User: The target is pyruvate/ketoisovalerate oxidoreductase catalytic domain-containing protein.

Target sequence: MDKKIFITGLGGQGIKLMTSILSKILSSLNYNVSLMFDYDAAMRGGTIDALLTYSDKKIDNPLIEKADILVKLSEDGEKINSEQIICEEGLCKNGFPFKEIAKKEFDNELVMNMLVLGYLLKTLNFDLKIIDLNKILPDKNKEQNIKAIKYGYNLTQ

Starting minibinder sequence: MIERLKEQAAERERILIEEDEDDPNTLYIYVNDPSLADDDDAAEPSDELIRAGVAFAAAYFAQPDRPRLVEIWLGADDD

Backbone model:
């Protein structure tokens, strides 16, 4: 069965890094993974959409018409039909304060994407203990990024 | 099989297929890459060109060796 995740937001929110790490995690867990990036070519810092499909079978169509999960990180983000929505506080019903948590707990708004990644991994029911984050994550800011992923993973205990 | 996909992509222009340097199971597909354009047409790719890129990805996933990771980039960003 395919799982389809649509992530939408703005450039500078770390969507590329977050979804690239998620793709590597999924690949390490023996899934086929399709990750498609669609940018607003009109200007830098515009919207970015990441379309992620993973499956234990062949992926026939990497395009996403209806998502299992929509992750919405900005007001300008794309809206598509989805089974489930994860969003920044204020952007949808039951949004989470990822940006405020990044500020307060990490003194670094830039780790918002890693908090979202952790939350998403828990939502997808992955066991964080079998994922080697140290191997998968890039060296830059690795220790803080791992802490942020773990924090986000545990937000819904 | 990768070499055949690269040859087919080269025939279409504006589609570039590259392998990851370190991971043999990872493929990059660039659709409407401006470095491949003959003119200054760096606009969004047509639906026809997107479908071609999707078809290359589907062909790659059809191979018996698993797992596979495909990144598809629509339009060029100079990240």

Expert: Every structure and binding effect described here is a computer prediction, not a measurement.

User: The first mutant is R68F. In the binder, loop residue R68 hydrogen-bonds to the target's N32 and pairs backbones with V33. What happens?

Expert: Predicted affinity falls sharply. The mutant has no reliable docked position, so its contacts can't be read. Phenylalanine keeps the backbone groups, but a rigid, greasy ring may suit these polar surroundings less than a flexible arginine.

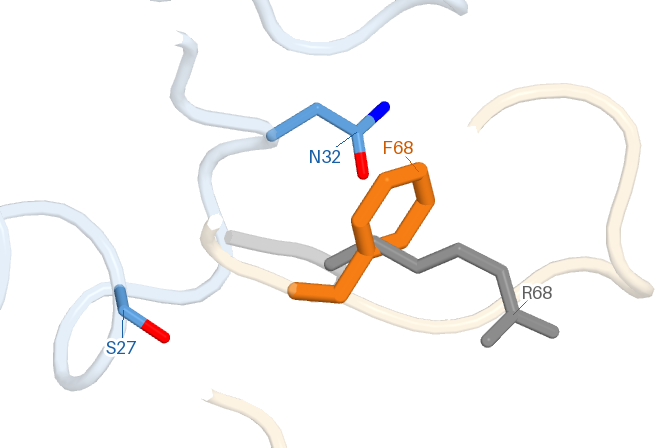
R68F beside target S27 and N32, with the old side chain gray, the new one orange and target residues blue. The close-ups each come from a single predicted structure, whose polar contacts are dashed; some don't hold up in repeat predictions, and the text doesn't count them.

User: What about P67K with R68W? P67, in the same binder loop, rests against the target's N30.

Expert: Again there is a large fall in predicted affinity, with no dependable binding mode. The edits can't be separated, though both mutants with an aromatic ring at 68 fare badly.

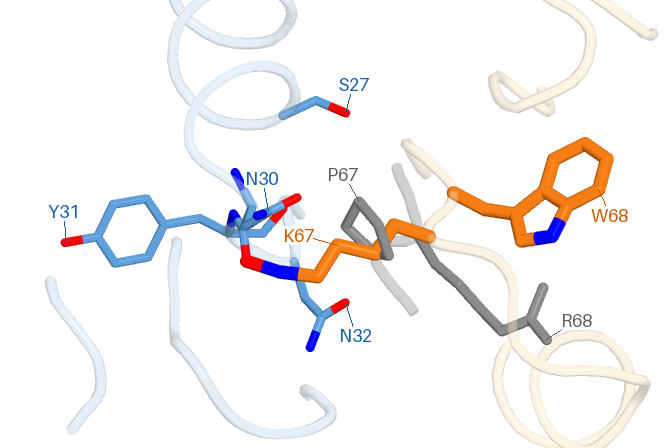
P67K and R68W with target S27, N30, Y31 and N32.

User: A62, in the binder's second helix, only grazes the target's K58. How does A62E do?

Expert: Predicted affinity is essentially unchanged, so the edit is left behind. The glutamate forms a salt bridge with K58 but also sits near the target's acidic D60. Attraction and repulsion may cancel.

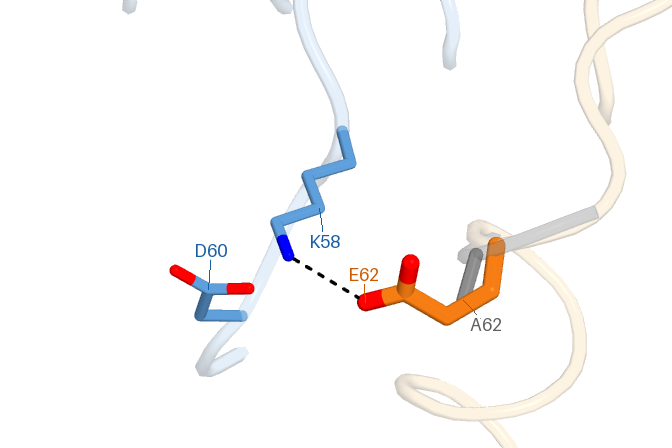
A62E with target K58 and D60.

User: On that helix, F61 lies against the target's N32, V33, S34 and I59. What does F61A do?

Expert: It makes predicted affinity fall steeply, and no convincing complex emerges. A methyl group can't fill the space of a ring, so the helix probably loses an anchor.

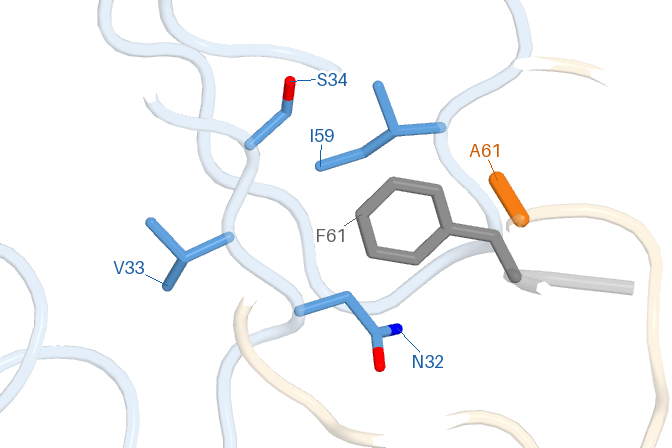
F61A with target N32, V33, S34 and I59.

User: And P67E alone, replacing the proline that touches the target's N30?

Expert: Predicted affinity falls a long way. The binder's placement is uncertain, so no contact explains this. The loop may accommodate a long, charged side chain poorly here, which would also fit the mutant containing P67K.

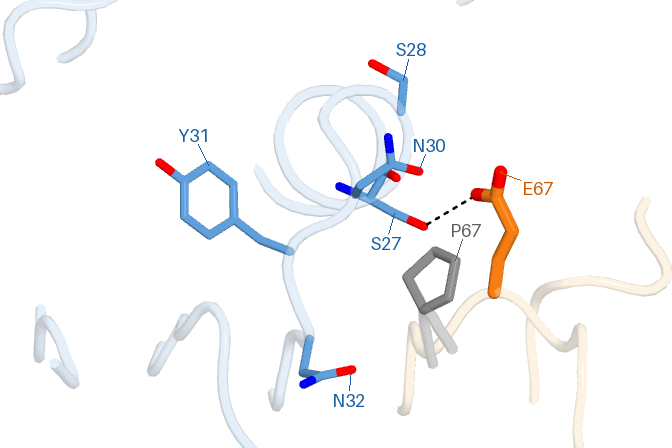
P67E with target S27, S28, N30, Y31 and N32.

User: Next are V54F and A58D, both in the second helix. V54 nestles against the target's P62 and L63, while A58 just brushes its I59 and D60.

Expert: Together they bring a steep fall in predicted affinity and leave no trustworthy pose. The ring could crowd valine's spot, or the aspartate could repel D60. Either or both may be responsible.

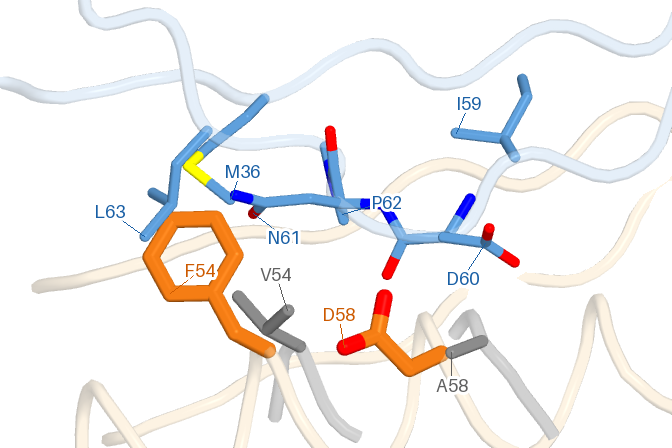
V54F and A58D overlaid on the earlier design's pose, with target M36, I59, D60, N61, P62 and L63.

User: The binder's loop residue R66 makes only glancing contact with the target's N32. What comes of R66S?

Expert: Predicted affinity holds about level, and R66 stays. The serine makes no lasting contact, and the binder's F61 loses touch with the target's V33. Apparently the arginine contributes little in this design.

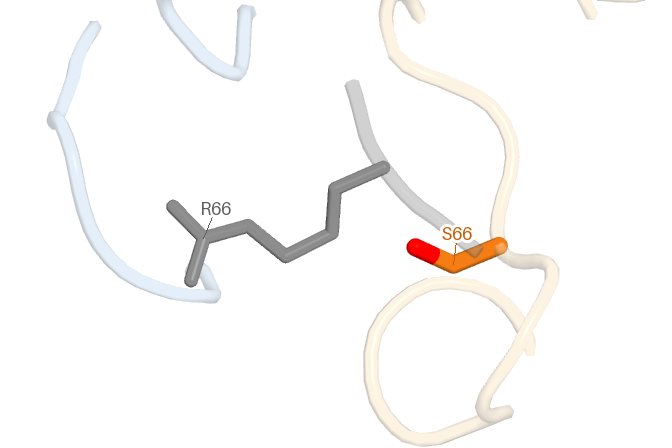
R66S with the old binder overlaid on the new pose and no target residue near enough to draw.

User: Now A58R with W73H. A58 skims the target's I59 and D60, and W73, on the binder's third strand, leans on K16, F37 and Y39.

Expert: Predicted affinity rises sharply, and this mutant becomes the current lead, carrying both edits forward. R58 hydrogen-bonds to the backbone of the target's D60. H73 gives up K16, still lies against F37 and Y39, and adds a hydrogen bond to Y39.

Arginine's reach and positive charge plausibly suit the region around D60, while histidine offers a compact ring that can both pack and hydrogen-bond. Because they arrive together, neither edit can claim the gain alone.

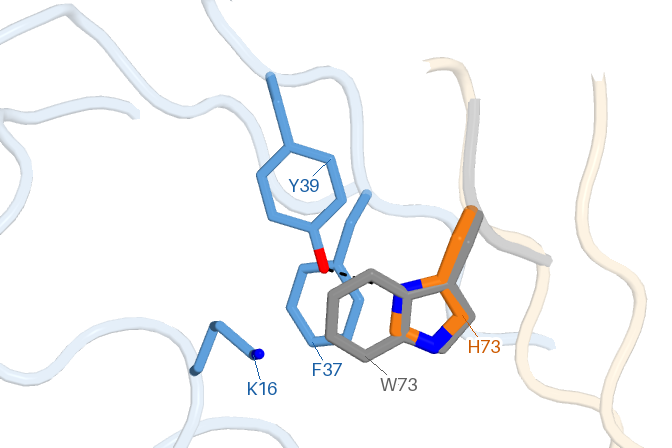
W73H with target K16, F37 and Y39.

User: In the current lead, what does V54K do to the valine's contact with the target's P62 and L63?

Expert: Predicted affinity falls heavily. The lysine forms a salt bridge with the target's D38, but the binder sits differently. Its R58 trades the D60 hydrogen bond for contact with L63, its F61 leaves N32 and V33 for P62, and its R66 nears the target's similarly charged K58. The salt bridge seems a poor exchange for a snug hydrophobic fit.

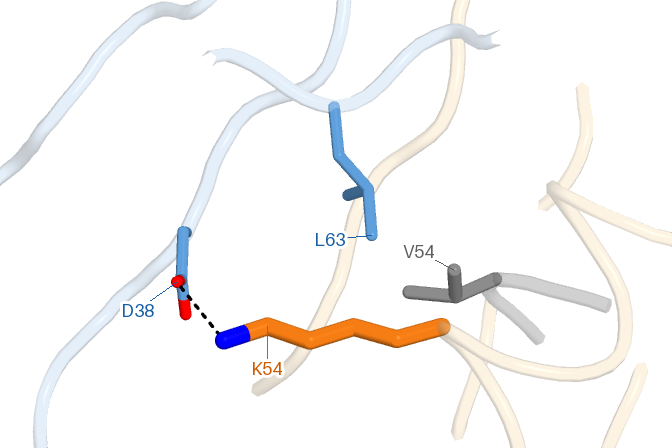
V54K with target D38 and L63, the old binder overlaid on the new pose.

User: How about E71M and I72V on the third strand? E71 touches the target's L35. I72 pairs backbones with L35 and F37 and presses on M36 and P62.

Expert: The fall in predicted affinity is large. M71 touches S20 and L35, while V72 keeps the backbone pairing and M36 but no longer reaches P62. Shortening the isoleucine may leave a gap, and losing glutamate's polar tip may also matter, but their shares are unknown.

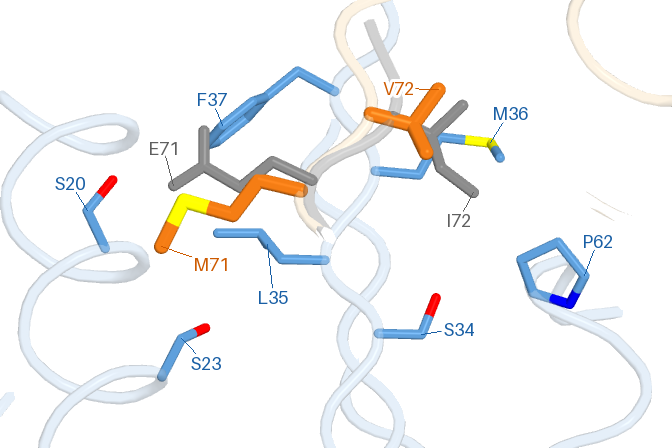
E71M and I72V with target S20, S23, S34, L35, M36, F37 and P62.

User: The binder's R58 donates a hydrogen bond to the backbone of the target's D60. What if the edit is R58F?

Expert: Predicted affinity falls, so R58 is kept. The ring rests on D60 but offers neither that hydrogen bond nor a positive charge. This suggests arginine's polar end is useful here, though it doesn't settle how much of the earlier gain comes from H73.

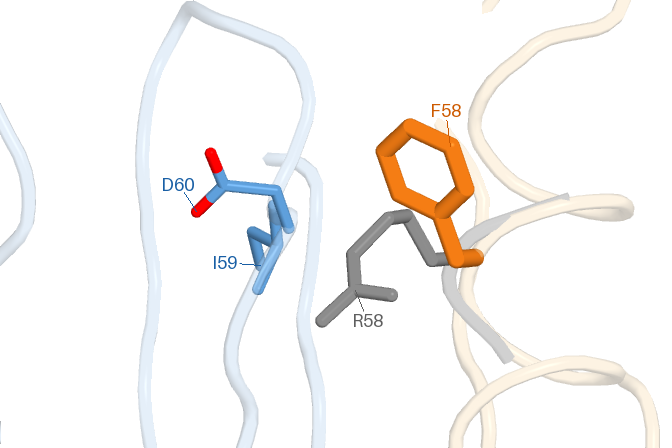
R58F with target I59 and D60.

User: The next mutant combines V70A and A76G. Strand residue V70 pairs backbones with the target's V33 and L35, and loop residue A76 scarcely meets Y39.

Expert: There is no real change in predicted affinity, and neither edit is adopted. A70 keeps the same backbone bonds, and G76 remains at the fringe of Y39. Position 70 seems to work mainly through its main chain.

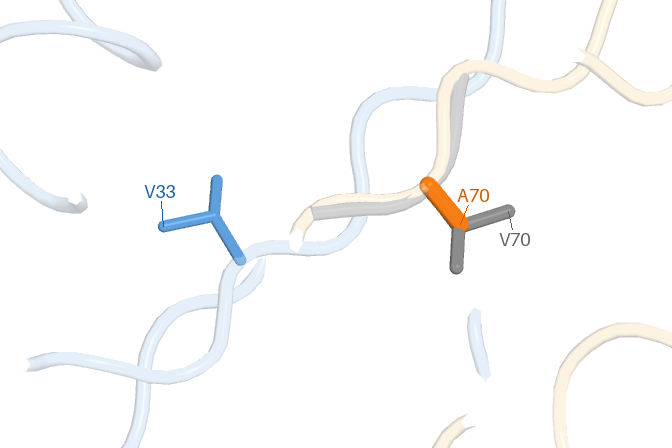
V70A with target V33.

User: In the current lead, the binder's terminal D79 only flanks the target's K16, with slight contact. Does D79T matter?

Expert: Predicted affinity stays about where it is, so D79 remains. The threonine finds no stable partner. The starting design has a salt bridge from D79 to K16, but the current lead appears not to depend on it.

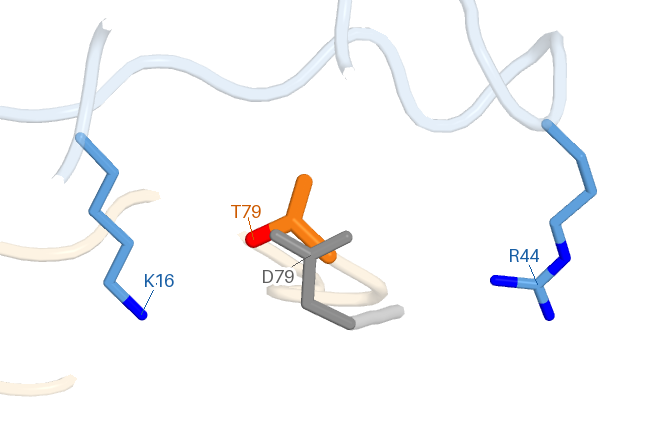
D79T with target K16 and R44.

User: What about P67G, another edit to the binder proline lying against the target's N30?

Expert: Predicted affinity rises, and the current lead now includes P67G. Glycine itself makes no persistent contact, but its neighbors rearrange. R66 hydrogen-bonds to the target's N32, and R68 swaps its bond to N32 for contact with N30 and a hydrogen bond to that residue's backbone. F61 loses V33 and S34.

Glycine allows backbone angles that proline, glutamate and lysine disfavor, which may let the loop place both arginines better.

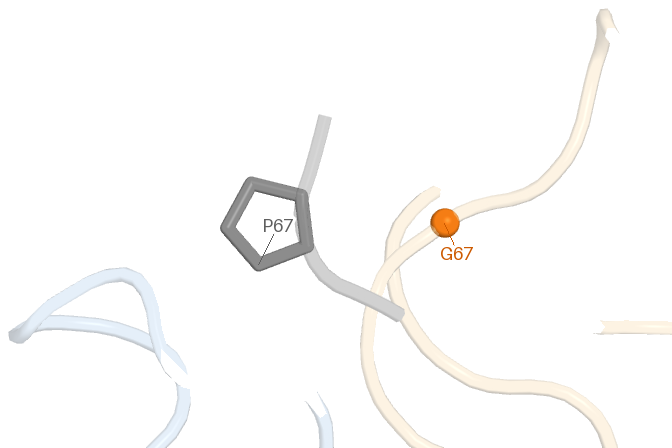
P67G with the old binder overlaid on the new pose and no target residue near enough to draw.

User: Next come S46T and F61L. Binder loop residue S46 has no regular target contact, and F61 now sits against the target's N32 and I59.

Expert: With this pair, predicted affinity falls sharply. T46 stays clear of the target, and L61 keeps I59 but loses N32. The binder's R68 also moves its hydrogen bond from the backbone of N30 to that of S27. Losing the ring is the likelier cause, given F61A, though S46T may contribute.

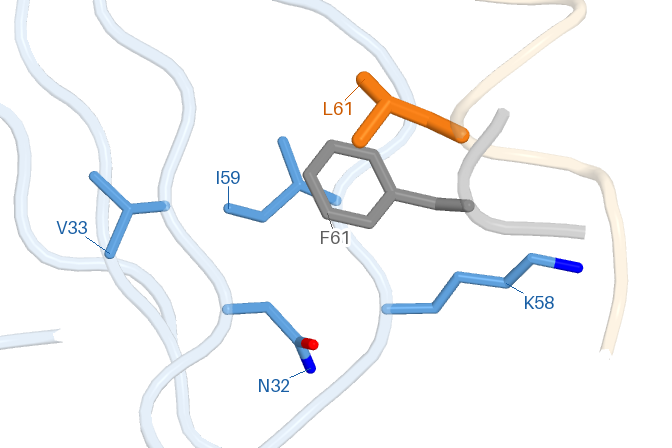
F61L with target N32, V33, K58 and I59.

User: D78, in the binder's tail, is in faint contact with the target's Y39. How does D78L fare?

Expert: Predicted affinity hardly moves, and the current lead stands. L78 lies against the target's M43, and its backbone hydrogen-bonds to R44. Meanwhile the binder's V70 loses contact with S34, and E71 loses a hydrogen bond to S20. The gains and losses may offset each other.

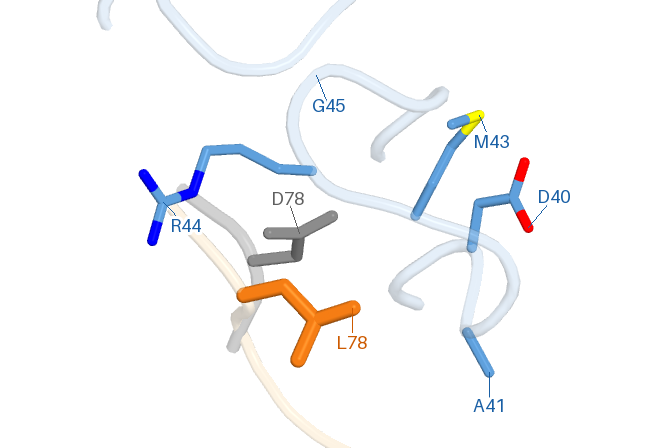
D78L with target D40, A41, M43, R44 and G45.

User: Which design is best overall, and what does this target want from a binder?

Expert: The best carries A58R, W73H and P67G. Its predicted affinity is far above the starting design's, and its interface is modelled with confidence.

Final sequence: MIERLKEQAAERERILIEEDEDDPNTLYIYVNDPSLADDDDAAEPSDELIRAGVAFARAYFAQPDRGRLVEIHLGADDD

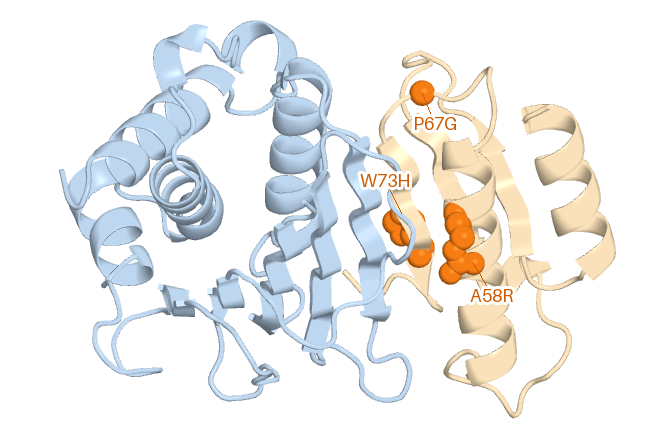
The whole final complex, with the target pale blue, the binder pale orange and side chains that differ from the start as orange spheres.

The predictions favor a binder strand that pairs with the target's strand from V33 to Y39, through the backbones of binder residues 68, 70, 72 and 74. Along it, the best design sets I72 against the target's M36 and P62, polar E71 by S20, and the hydrogen-bonding ring of H73 against F37 and Y39.

On the binder's helix, they favor a compact hydrophobic residue at 54 for the target's P62 and L63, arginine at 58 for D60, and phenylalanine at 61 for N32 and I59. In the loop, they favor glycine at 67 beside arginine at 68.

They disfavor lysine at 54, phenylalanine at 58, smaller side chains at 61, glutamate at 67, aromatic rings at 68, and E71M combined with I72V. The edits tried at binder positions 62, 66, 70, 76, 78 and 79 make little predicted difference, and an added salt bridge is no guarantee that predicted affinity rises.